# Reshaping a minibinder against an archaeal DUF3850 protein

The surface this binder covers has a short helical stretch at one side and, beside it, a set of strands that mix aromatic and charged side chains. It belongs to a DUF3850 domain-containing protein from a Candidatus Woesearchaeota archaeon. Nothing here has been assayed: every structure and every effect on binding is a model's prediction.

Target sequence: MFDVRYKGLRIEITLAACRESMSENIDLNDVVEILEDGYDCGTGKRKKGIVERCLRKGNKVFKTVVAQTSVRYLDGFQEDVWRLIHVGKFTYSRKHKRRE

Starting binder, 64 residues: MSEEELAKKAYELAKEILESDLSEEEEEEAFEYFEDFVREYFPREQALKFIELFYVLIIIRSSQ

Predicted complex (target, then binder):
């Protein structure tokens, strides 16, 4: 669970995102797929270190939001991680977007 | 405090949080406190195991 990485950094889930993961049935391997194979889908201004990616799978769009942060442990060991903030999915309709 | 006593306190803290009648927001804040606690008192590998244990317990609770 905590051995999943993106761009060399471990992904660390928040409790809020854990609930979303369970509700939407999107695990951390799915999150990595969204981050690696998806496209940037953030809107508006982005804070430094925040990544928002989307991936289409059939009629669904999967979305995840991660923030790069530093964590510190006993004896001052420190690492950068991706803190998983949100996961979700929604239905994509092609009919209305394909019309001119 | 010995490593064993600290581990027992980490487990009891997790249990107390999970058994409390907290709102989702309060539980999220309490979990952040738990993360800070285990990172302060344990090396990285052990701290991560306690954090993982917490999520396993959340999953078990949610499946009932």
């Amino acid at each position: 669970m905590f051995d999943v990485r993106y761009k060399g950094l471990r992904i660390e889930i928040t409790l809020a995102a854990c609930r979303e993961s369970m509700s939407e049935n999107i695990d951390l391997n799915d999150v990595v797929e969204i981050l690696e194979d998806g496209y940037d889908c953030g809107t508006g201004k982005r804070k430094k270190g925040i990544v928002e990616r989307c991936l289409r799978k059939g009629n669904k769009v999967f979305k995840t939001v991660v923030a790069q942060t530093s964590v510190r442990y006993l004896d001052g060991f420190q690492e950068d991680v991706w803190r998983l903030i949100h996961v979700g999915k929604f239905t994509y309709s092609r009919k209305h977007k394909r019309r001119e | 405090m010995s490593e064993e006593e600290l581990a027992k306190k980490a487990y009891e803290l997790a249990k107390e949080i999970l058994e409390s009648d907290l709102s989702e927001e309060e539980e999220e804040e309490a979990f952040e406190y738990f993360e800070d606690f285990v990172r302060e008192y344990f090396p990285r590998e052990q701290a991560l195991k306690f954090i993982e244990l917490f999520y396993v317990l959340i999953i078990i609770r949610s499946s009932q």

The binder presents its second and third helices to the target. Glutamates on helix 2 surround target Arg19, while binder Phe31, Tyr55 and Ile58 gather around target Leu15. Farther along, binder Arg39, Arg44, Ala47 and Leu48 meet target Tyr73.

Each step mutates the best design so far, called the parent, and is judged against it. Mutations always belong to the binder.

## Step 1: Ser62→Asp

Ser62→Asp is predicted to be unfavorable for binding the target. Near the end of helix 3, the serine rests against target Met22, whereas the aspartate finds no steady partner. A carboxylate is costly to remove from water and probably suits methionine's nonpolar side chain poorly. New contacts with target Arg19 and Asp75 do not rescue the variant, so Ser62 stays.

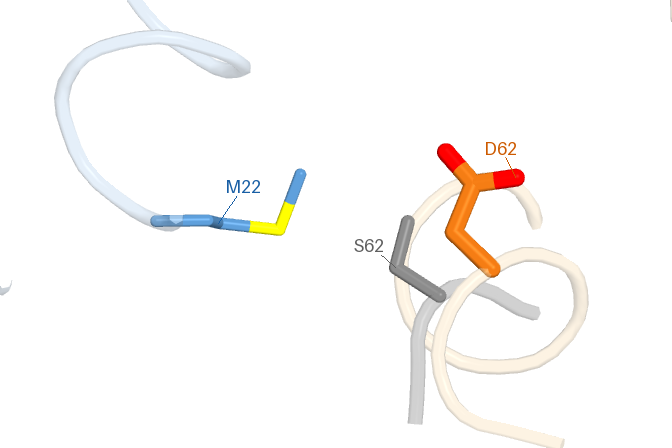
Ser62→Asp beside target Met22, with the old side chain in gray, the new one in orange and target residues in blue. In every panel, a dashed line is a polar contact in that particular model; the text follows the consensus of the predictions, so the two can differ.

## Step 2: Arg39→Val

The Arg39→Val variant's predicted binding falls far below the parent's. From helix 2, the arginine forms a salt bridge with target Glu12, lies against Val71 and Tyr73, and shares a backbone hydrogen bond with Leu74. The variant cannot be placed reliably, but valine plausibly lacks both the reach and the charge for this site. The arginine is kept.

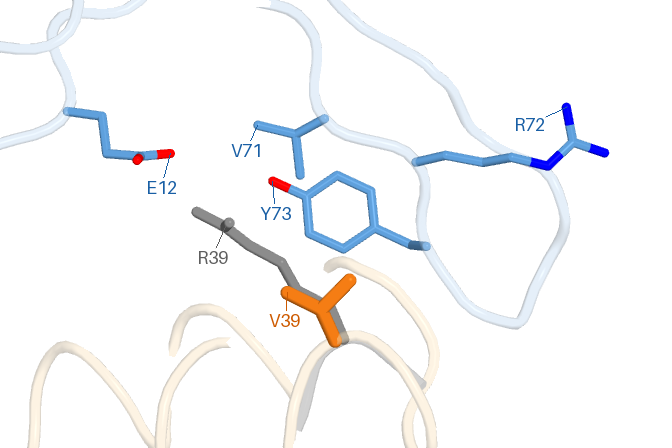
Arg39→Val with target Glu12, Val71, Arg72 and Tyr73.

## Step 3: Arg44→Glu

For Arg44→Glu, the predicted consequence is much worse binding. This helix 3 arginine lies against target Tyr73 and Phe77 and pairs with Glu79, although target Arg5 and Arg10 are also close. Reversing the charge would trade attraction to Glu79 for repulsion, which may matter in this parent. With no dependable model of the complex, that remains a guess, and the mutation is dropped.

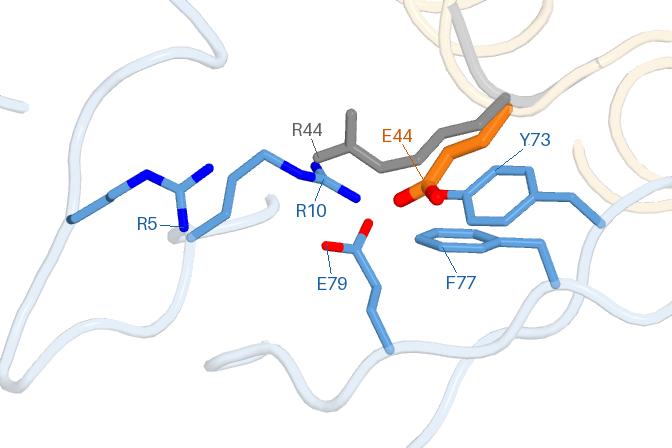
Arg44→Glu, with the variant laid onto the parent's pose, beside target Arg5, Arg10, Tyr73, Phe77 and Glu79.

## Step 4: Arg39→Trp and Ile51→Tyr

When Arg39→Trp and Ile51→Tyr are modeled together, the complex is destabilized. The binder also adopts a different pose. Trp39 lies against target Arg46, Lys47 and Ile50, away from the arginine's former partners, and position 51 on helix 3 leaves target Phe2 for Ile85 and His86. Neither mutation can be blamed separately, and the pair is discarded.

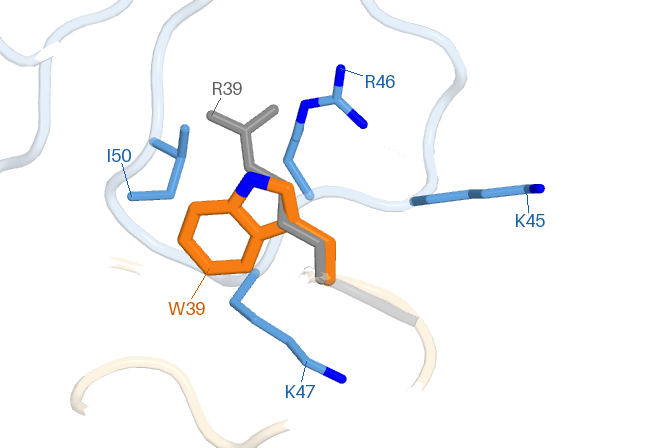
Arg39→Trp, with the old binder laid onto the new pose, beside target Lys45, Arg46, Lys47 and Ile50.

## Step 5: Glu52→Asp

Glu52→Asp is predicted to leave binding essentially unchanged. Both acids touch target Phe2 from helix 3, and only the contact between binder Tyr55 and target Met1 disappears. Shortening the side chain by a methylene appears to matter little here, and the parent stands.

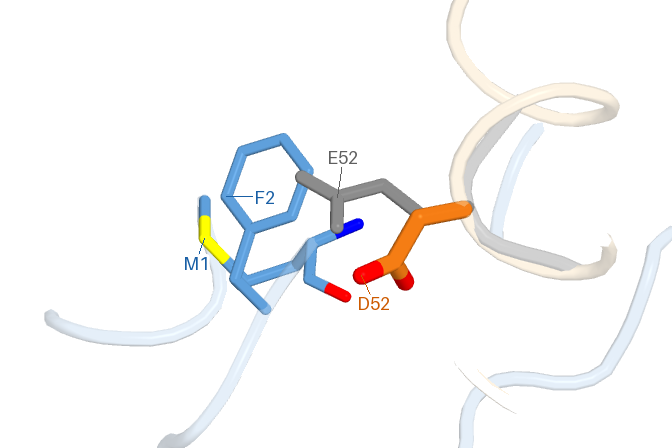
Glu52→Asp with target Met1 and Phe2.

## Step 6: Glu24→Trp and Leu48→Met

Glu24→Trp with Leu48→Met is strongly unfavorable for predicted binding. In the parent, Glu24 on helix 2 lies against target Arg19, and Leu48 on helix 3 against target Arg10 and Tyr73. One mutation removes an acid beside a positive charge, and the other replaces a branched side chain with a more flexible one. The variant has no trustworthy pose and either could be responsible, so neither is kept.

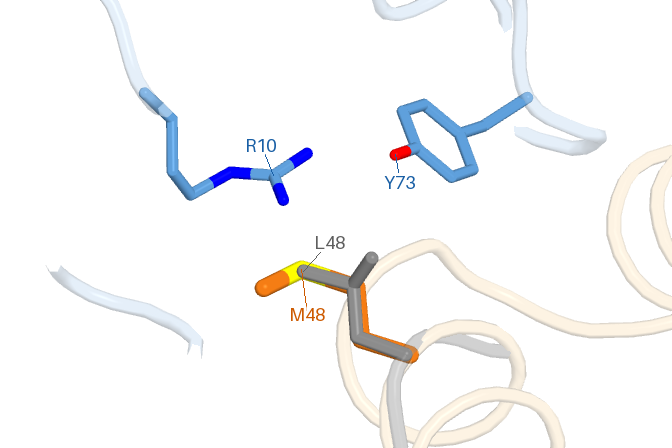
Leu48→Met with target Arg10 and Tyr73.

## Step 7: Ile51→Tyr and Tyr55→Leu

The variant carrying Ile51→Tyr and Tyr55→Leu outperforms the parent in predicted binding. Previously, Tyr55 spread across target Met1, Phe2, Ile13, Leu15 and Cys18 and hydrogen-bonded to the Ile13 backbone. Now Tyr51, a helical turn earlier, supplies that bond and touches target Glu12 instead of Phe2. The smaller Leu55 settles against target Ile13 and Cys18, and the binder's loop gains contacts with target Leu74 and Asp75.

The mutations seem to cooperate, one taking over the hydrogen bond as the other gives it up, although their contributions are not isolated. Both enter the new parent.

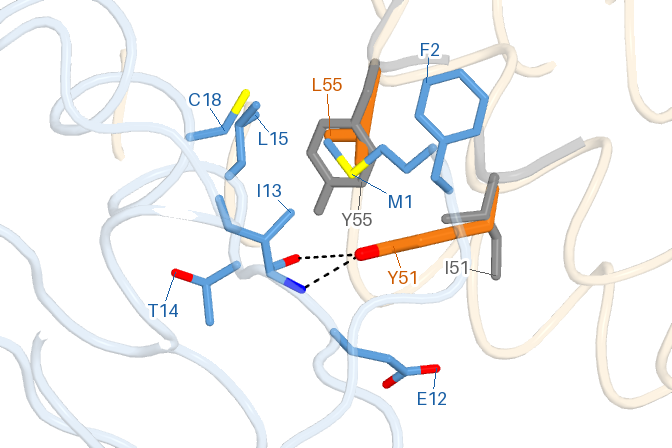
Tyr55→Leu and Ile51→Tyr with target Met1, Phe2, Glu12, Ile13, Thr14, Leu15 and Cys18.

## Step 8: Arg44→Tyr

With Arg44→Tyr, predicted binding worsens sharply. The parent's arginine still touches target Tyr73 and Phe77 and pairs with Glu79. A rigid ring may fit among these residues less readily than a flexible chain, though the variant's placement is too uncertain to confirm this. Arg44 remains.

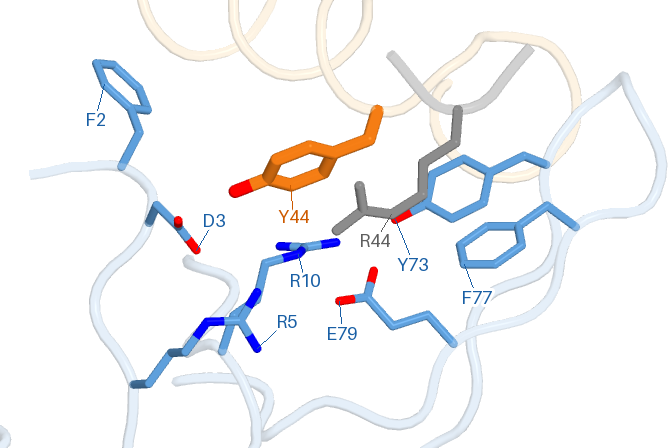
Arg44→Tyr with target Phe2, Asp3, Arg5, Arg10, Tyr73, Phe77 and Glu79.

## Step 9: Tyr51→Arg

When Tyr51→Arg is modeled, the complex is stabilized. Arginine preserves the hydrogen bond to the target's Ile13 backbone and the contact with Glu12. Its positive charge probably suits that acidic neighbor, despite the proximity of target Arg83.

The surrounding interface shifts too. Binder Glu32 gains a salt bridge with target Arg83, Leu55 trades target Ile13 for Leu15, and Ile59 reaches target Cys18, while binder Glu27 and Ser62 lose their hold on target Leu15 and Met22, respectively. Arg51 is carried forward.

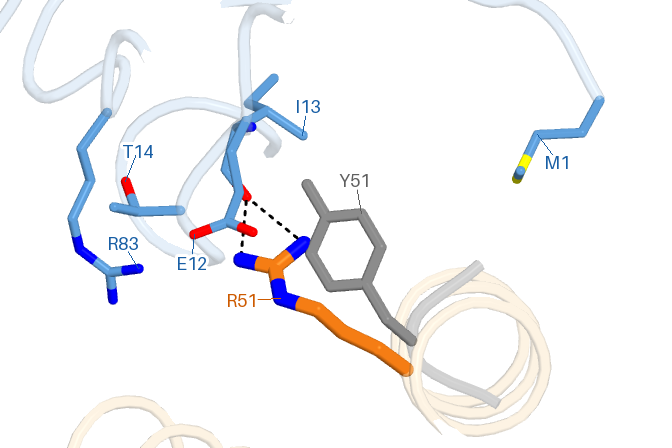
Tyr51→Arg with target Met1, Glu12, Ile13, Thr14 and Arg83.

## Step 10: Arg39→Lys

Arg39→Lys is predicted to leave binding about where it is. Lysine reproduces the salt bridge with target Glu12, the packing against Val71 and Tyr73, and the backbone bond to Leu74. This suggests that a long, flexible, positive side chain is enough in this parent. With no clear gain, the arginine stays.

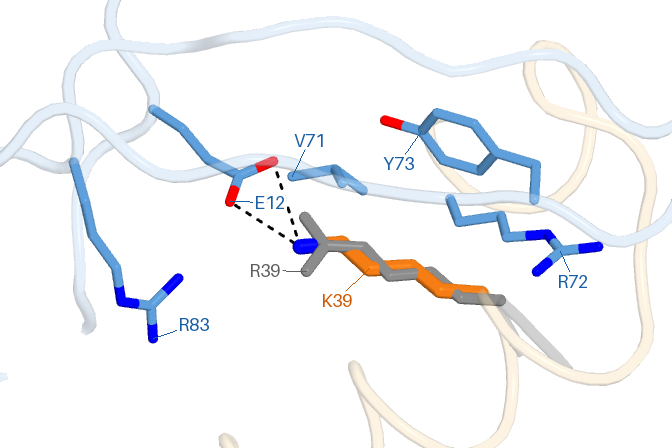
Arg39→Lys with target Glu12, Val71, Arg72, Tyr73 and Arg83.

## Step 11: Glu35→Trp

Glu35→Trp is favorable for predicted binding to the target. The helix 2 glutamate forms a salt bridge with target Arg83 but sits close to the like charge of Glu12. Tryptophan instead lays its broad ring against target Glu12 and Tyr73, probably relieving repulsion while burying more surface.

Binder Arg39 adjusts, leaving target Glu12 and Val71 and hydrogen-bonding to the Arg72 backbone. Binder Leu48 and Ser62 regain target Arg10 and Met22, respectively. A design can thus lose salt bridges and still come out ahead, and Trp35 joins the parent.

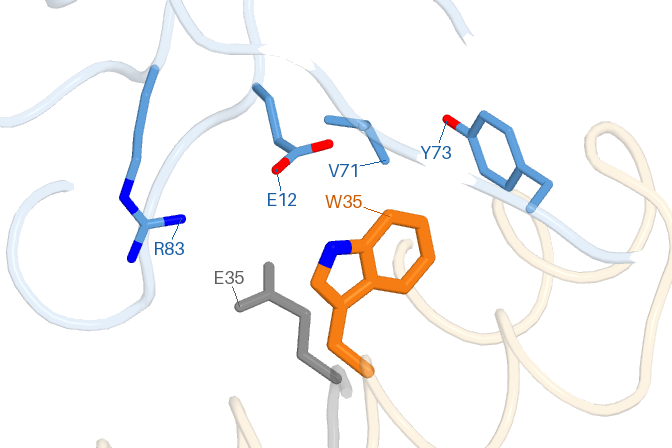
Glu35→Trp with target Glu12, Val71, Tyr73 and Arg83.

## Step 12: Leu48→Asn and Arg51→Ile

The variant with Leu48→Asn and Arg51→Ile greatly underperforms the parent in predicted binding, and no convincing complex emerges. Asparagine offers less nonpolar surface to target Arg10, and isoleucine's side chain cannot donate a hydrogen bond to the target's Ile13 backbone. With Tyr55 already gone, the binder may have nothing left to make that bond. The effects cannot be separated, and both mutations are rejected.

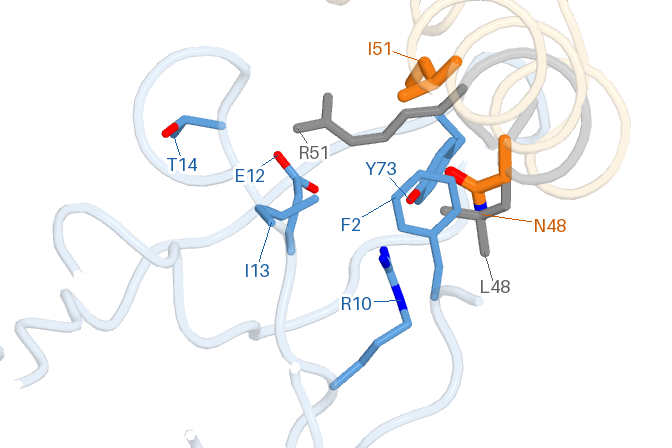
Arg51→Ile and Leu48→Asn with target Phe2, Arg10, Glu12, Ile13, Thr14 and Tyr73.

## Step 13: Arg39→Glu and Val56→Tyr

Under Arg39→Glu and Val56→Tyr, predicted binding becomes much worse. Glu39 keeps the contact with target Tyr73 and the backbone bond to Leu74 but loses the hydrogen bond to the Arg72 backbone. Binder Trp35 also slips off target Glu12. Position 56 on helix 3 has no steady target contact before or after, which casts suspicion on the charge reversal, though an indirect effect of the tyrosine is possible. The parent is retained.

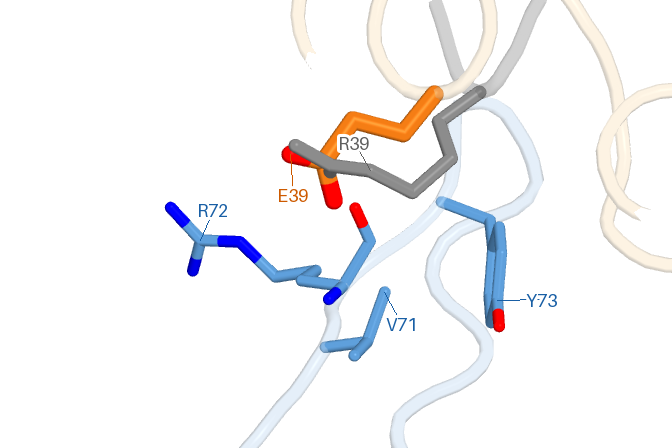
Arg39→Glu with target Val71, Arg72 and Tyr73.

## Step 14: Arg39→Phe

When Arg39→Phe is modeled, the complex is severely destabilized and its geometry becomes uncertain. Phenylalanine might in principle pack against target Tyr73, but its side chain cannot hydrogen-bond to the Arg72 backbone. Taken with the other replacements here, this suggests a need for a long, positive hydrogen-bond donor. Arg39 stays.

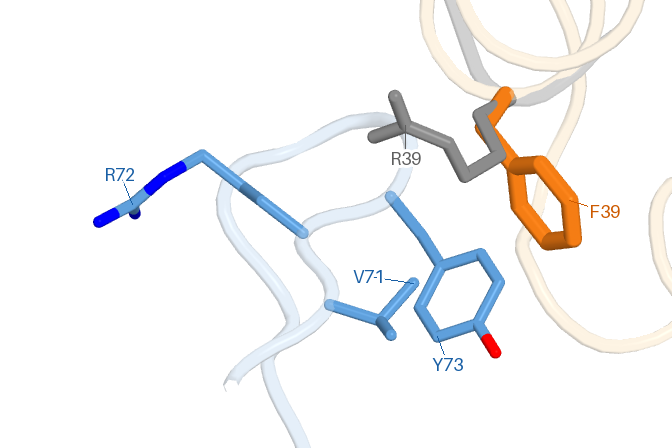
Arg39→Phe, with the variant laid onto the parent's pose, beside target Val71, Arg72 and Tyr73.

## Step 15: Arg44→Glu

In the current parent, Arg44→Glu is predicted to leave binding roughly unchanged. Glutamate still lies against target Tyr73 and Phe77. It faces repulsion from target Glu79 but removes the like-charge encounters with Arg5 and Arg10, so the effects may cancel.

The same mutation was very damaging in step 3. Perhaps the mutations adopted since then make the interface less dependent on this salt bridge. Arg44 is kept.

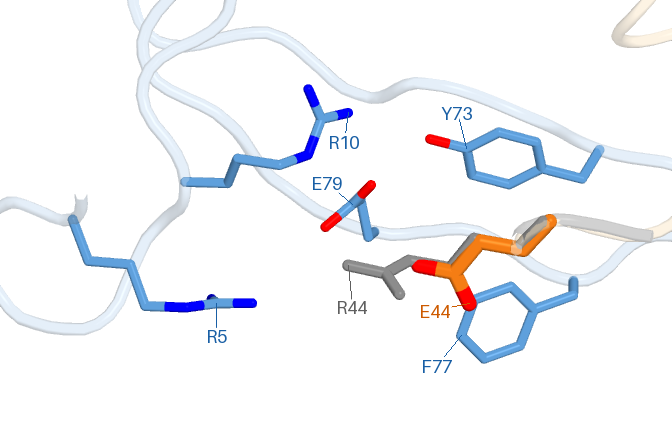
Arg44→Glu with target Arg5, Arg10, Tyr73, Phe77 and Glu79.

## Step 16: Ala47→Ser

Ala47→Ser has no appreciable effect on predicted binding. From helix 3, both side chains touch target Tyr73. Serine adds only a hydroxyl and apparently fits the same space without advantage, so the alanine remains.

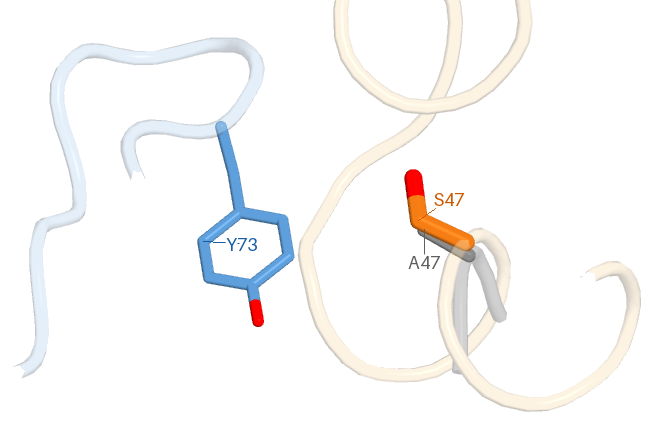
Ala47→Ser with target Tyr73.

## Step 17: Phe42→Val

The Phe42→Val variant's predicted binding is far poorer than the parent's. Either side chain at this loop position only grazes target Leu74, so direct contact does not explain the result. Elsewhere, binder Pro43 gains a contact with Leu74, but Ala47, Leu48 and Leu55 lose target Tyr73, Arg10 and Cys18, respectively. The phenylalanine may support the binder's own structure and so position helix 3. It is retained.

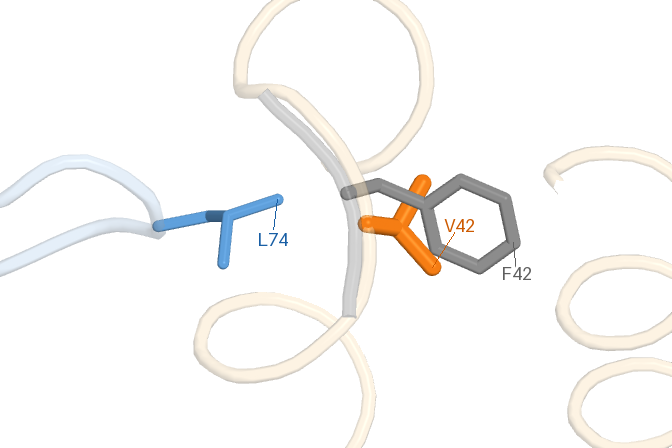
Phe42→Val with target Leu74.

## Step 18: Ala47→Asn

With Ala47→Asn, predicted binding deteriorates greatly, leaving no reliable pose. Alanine and serine both fit against target Tyr73, so the larger polar amide probably either crowds the ring or is buried without a partner. The mutation is discarded.

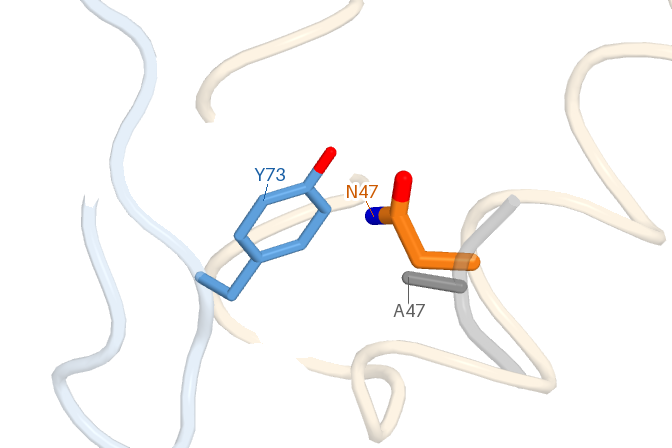
Ala47→Asn with target Tyr73.

## The final design

The best design is the one made in step 11. It differs from the start by Glu35→Trp, Ile51→Arg (by way of tyrosine) and Tyr55→Leu. Its predicted binding is far better than the starting binder's, and its interface is modeled with confidence.

Final binder: MSEEELAKKAYELAKEILESDLSEEEEEEAFEYFWDFVREYFPREQALKFRELFLVLIIIRSSQ

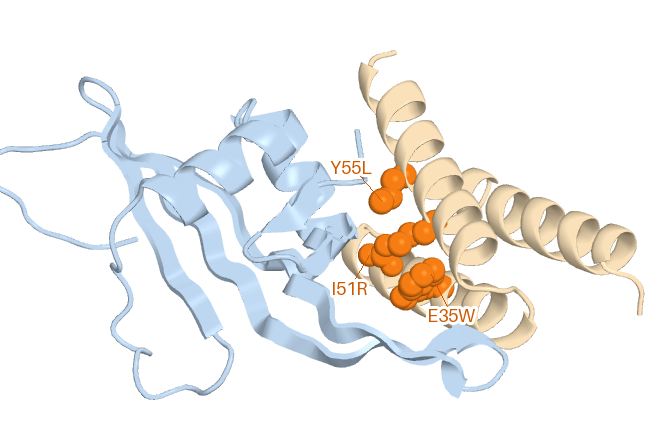
The whole final complex, with the target in pale blue, the binder in pale orange and the side chains that differ from the start as orange spheres.

## What this target wants from a binder

Around target Glu12 and Tyr73, the predictions favor a broad aromatic ring at binder position 35 and a long, positive side chain at 39. At 51 they favor a hydrogen-bond donor that reaches the target's Ile13 backbone, with arginine preferred to tyrosine, both in the company of leucine at 55. Position 47 suits a residue as small as alanine or serine.

On the target's helical stretch, the favored design covers Leu15, Cys18 and Met22 with binder Phe31, Leu55, Ile58, Ile59 and Ser62. Binder Glu27 and Glu28 pair with target Arg19, and Glu32 with target Arg83. Most of these positions were never varied, so their roles rest on the modeled structure.

The predictions argue against valine or phenylalanine at binder position 39, tyrosine at 44, asparagine at 47 and aspartate at 62. They favor keeping Phe42, even though it hardly meets the target. Leu48 is prudent to keep, although it was only replaced alongside other mutations. Arginine is the safest choice at 44, where glutamate is tolerated only once the rest of the interface has been improved.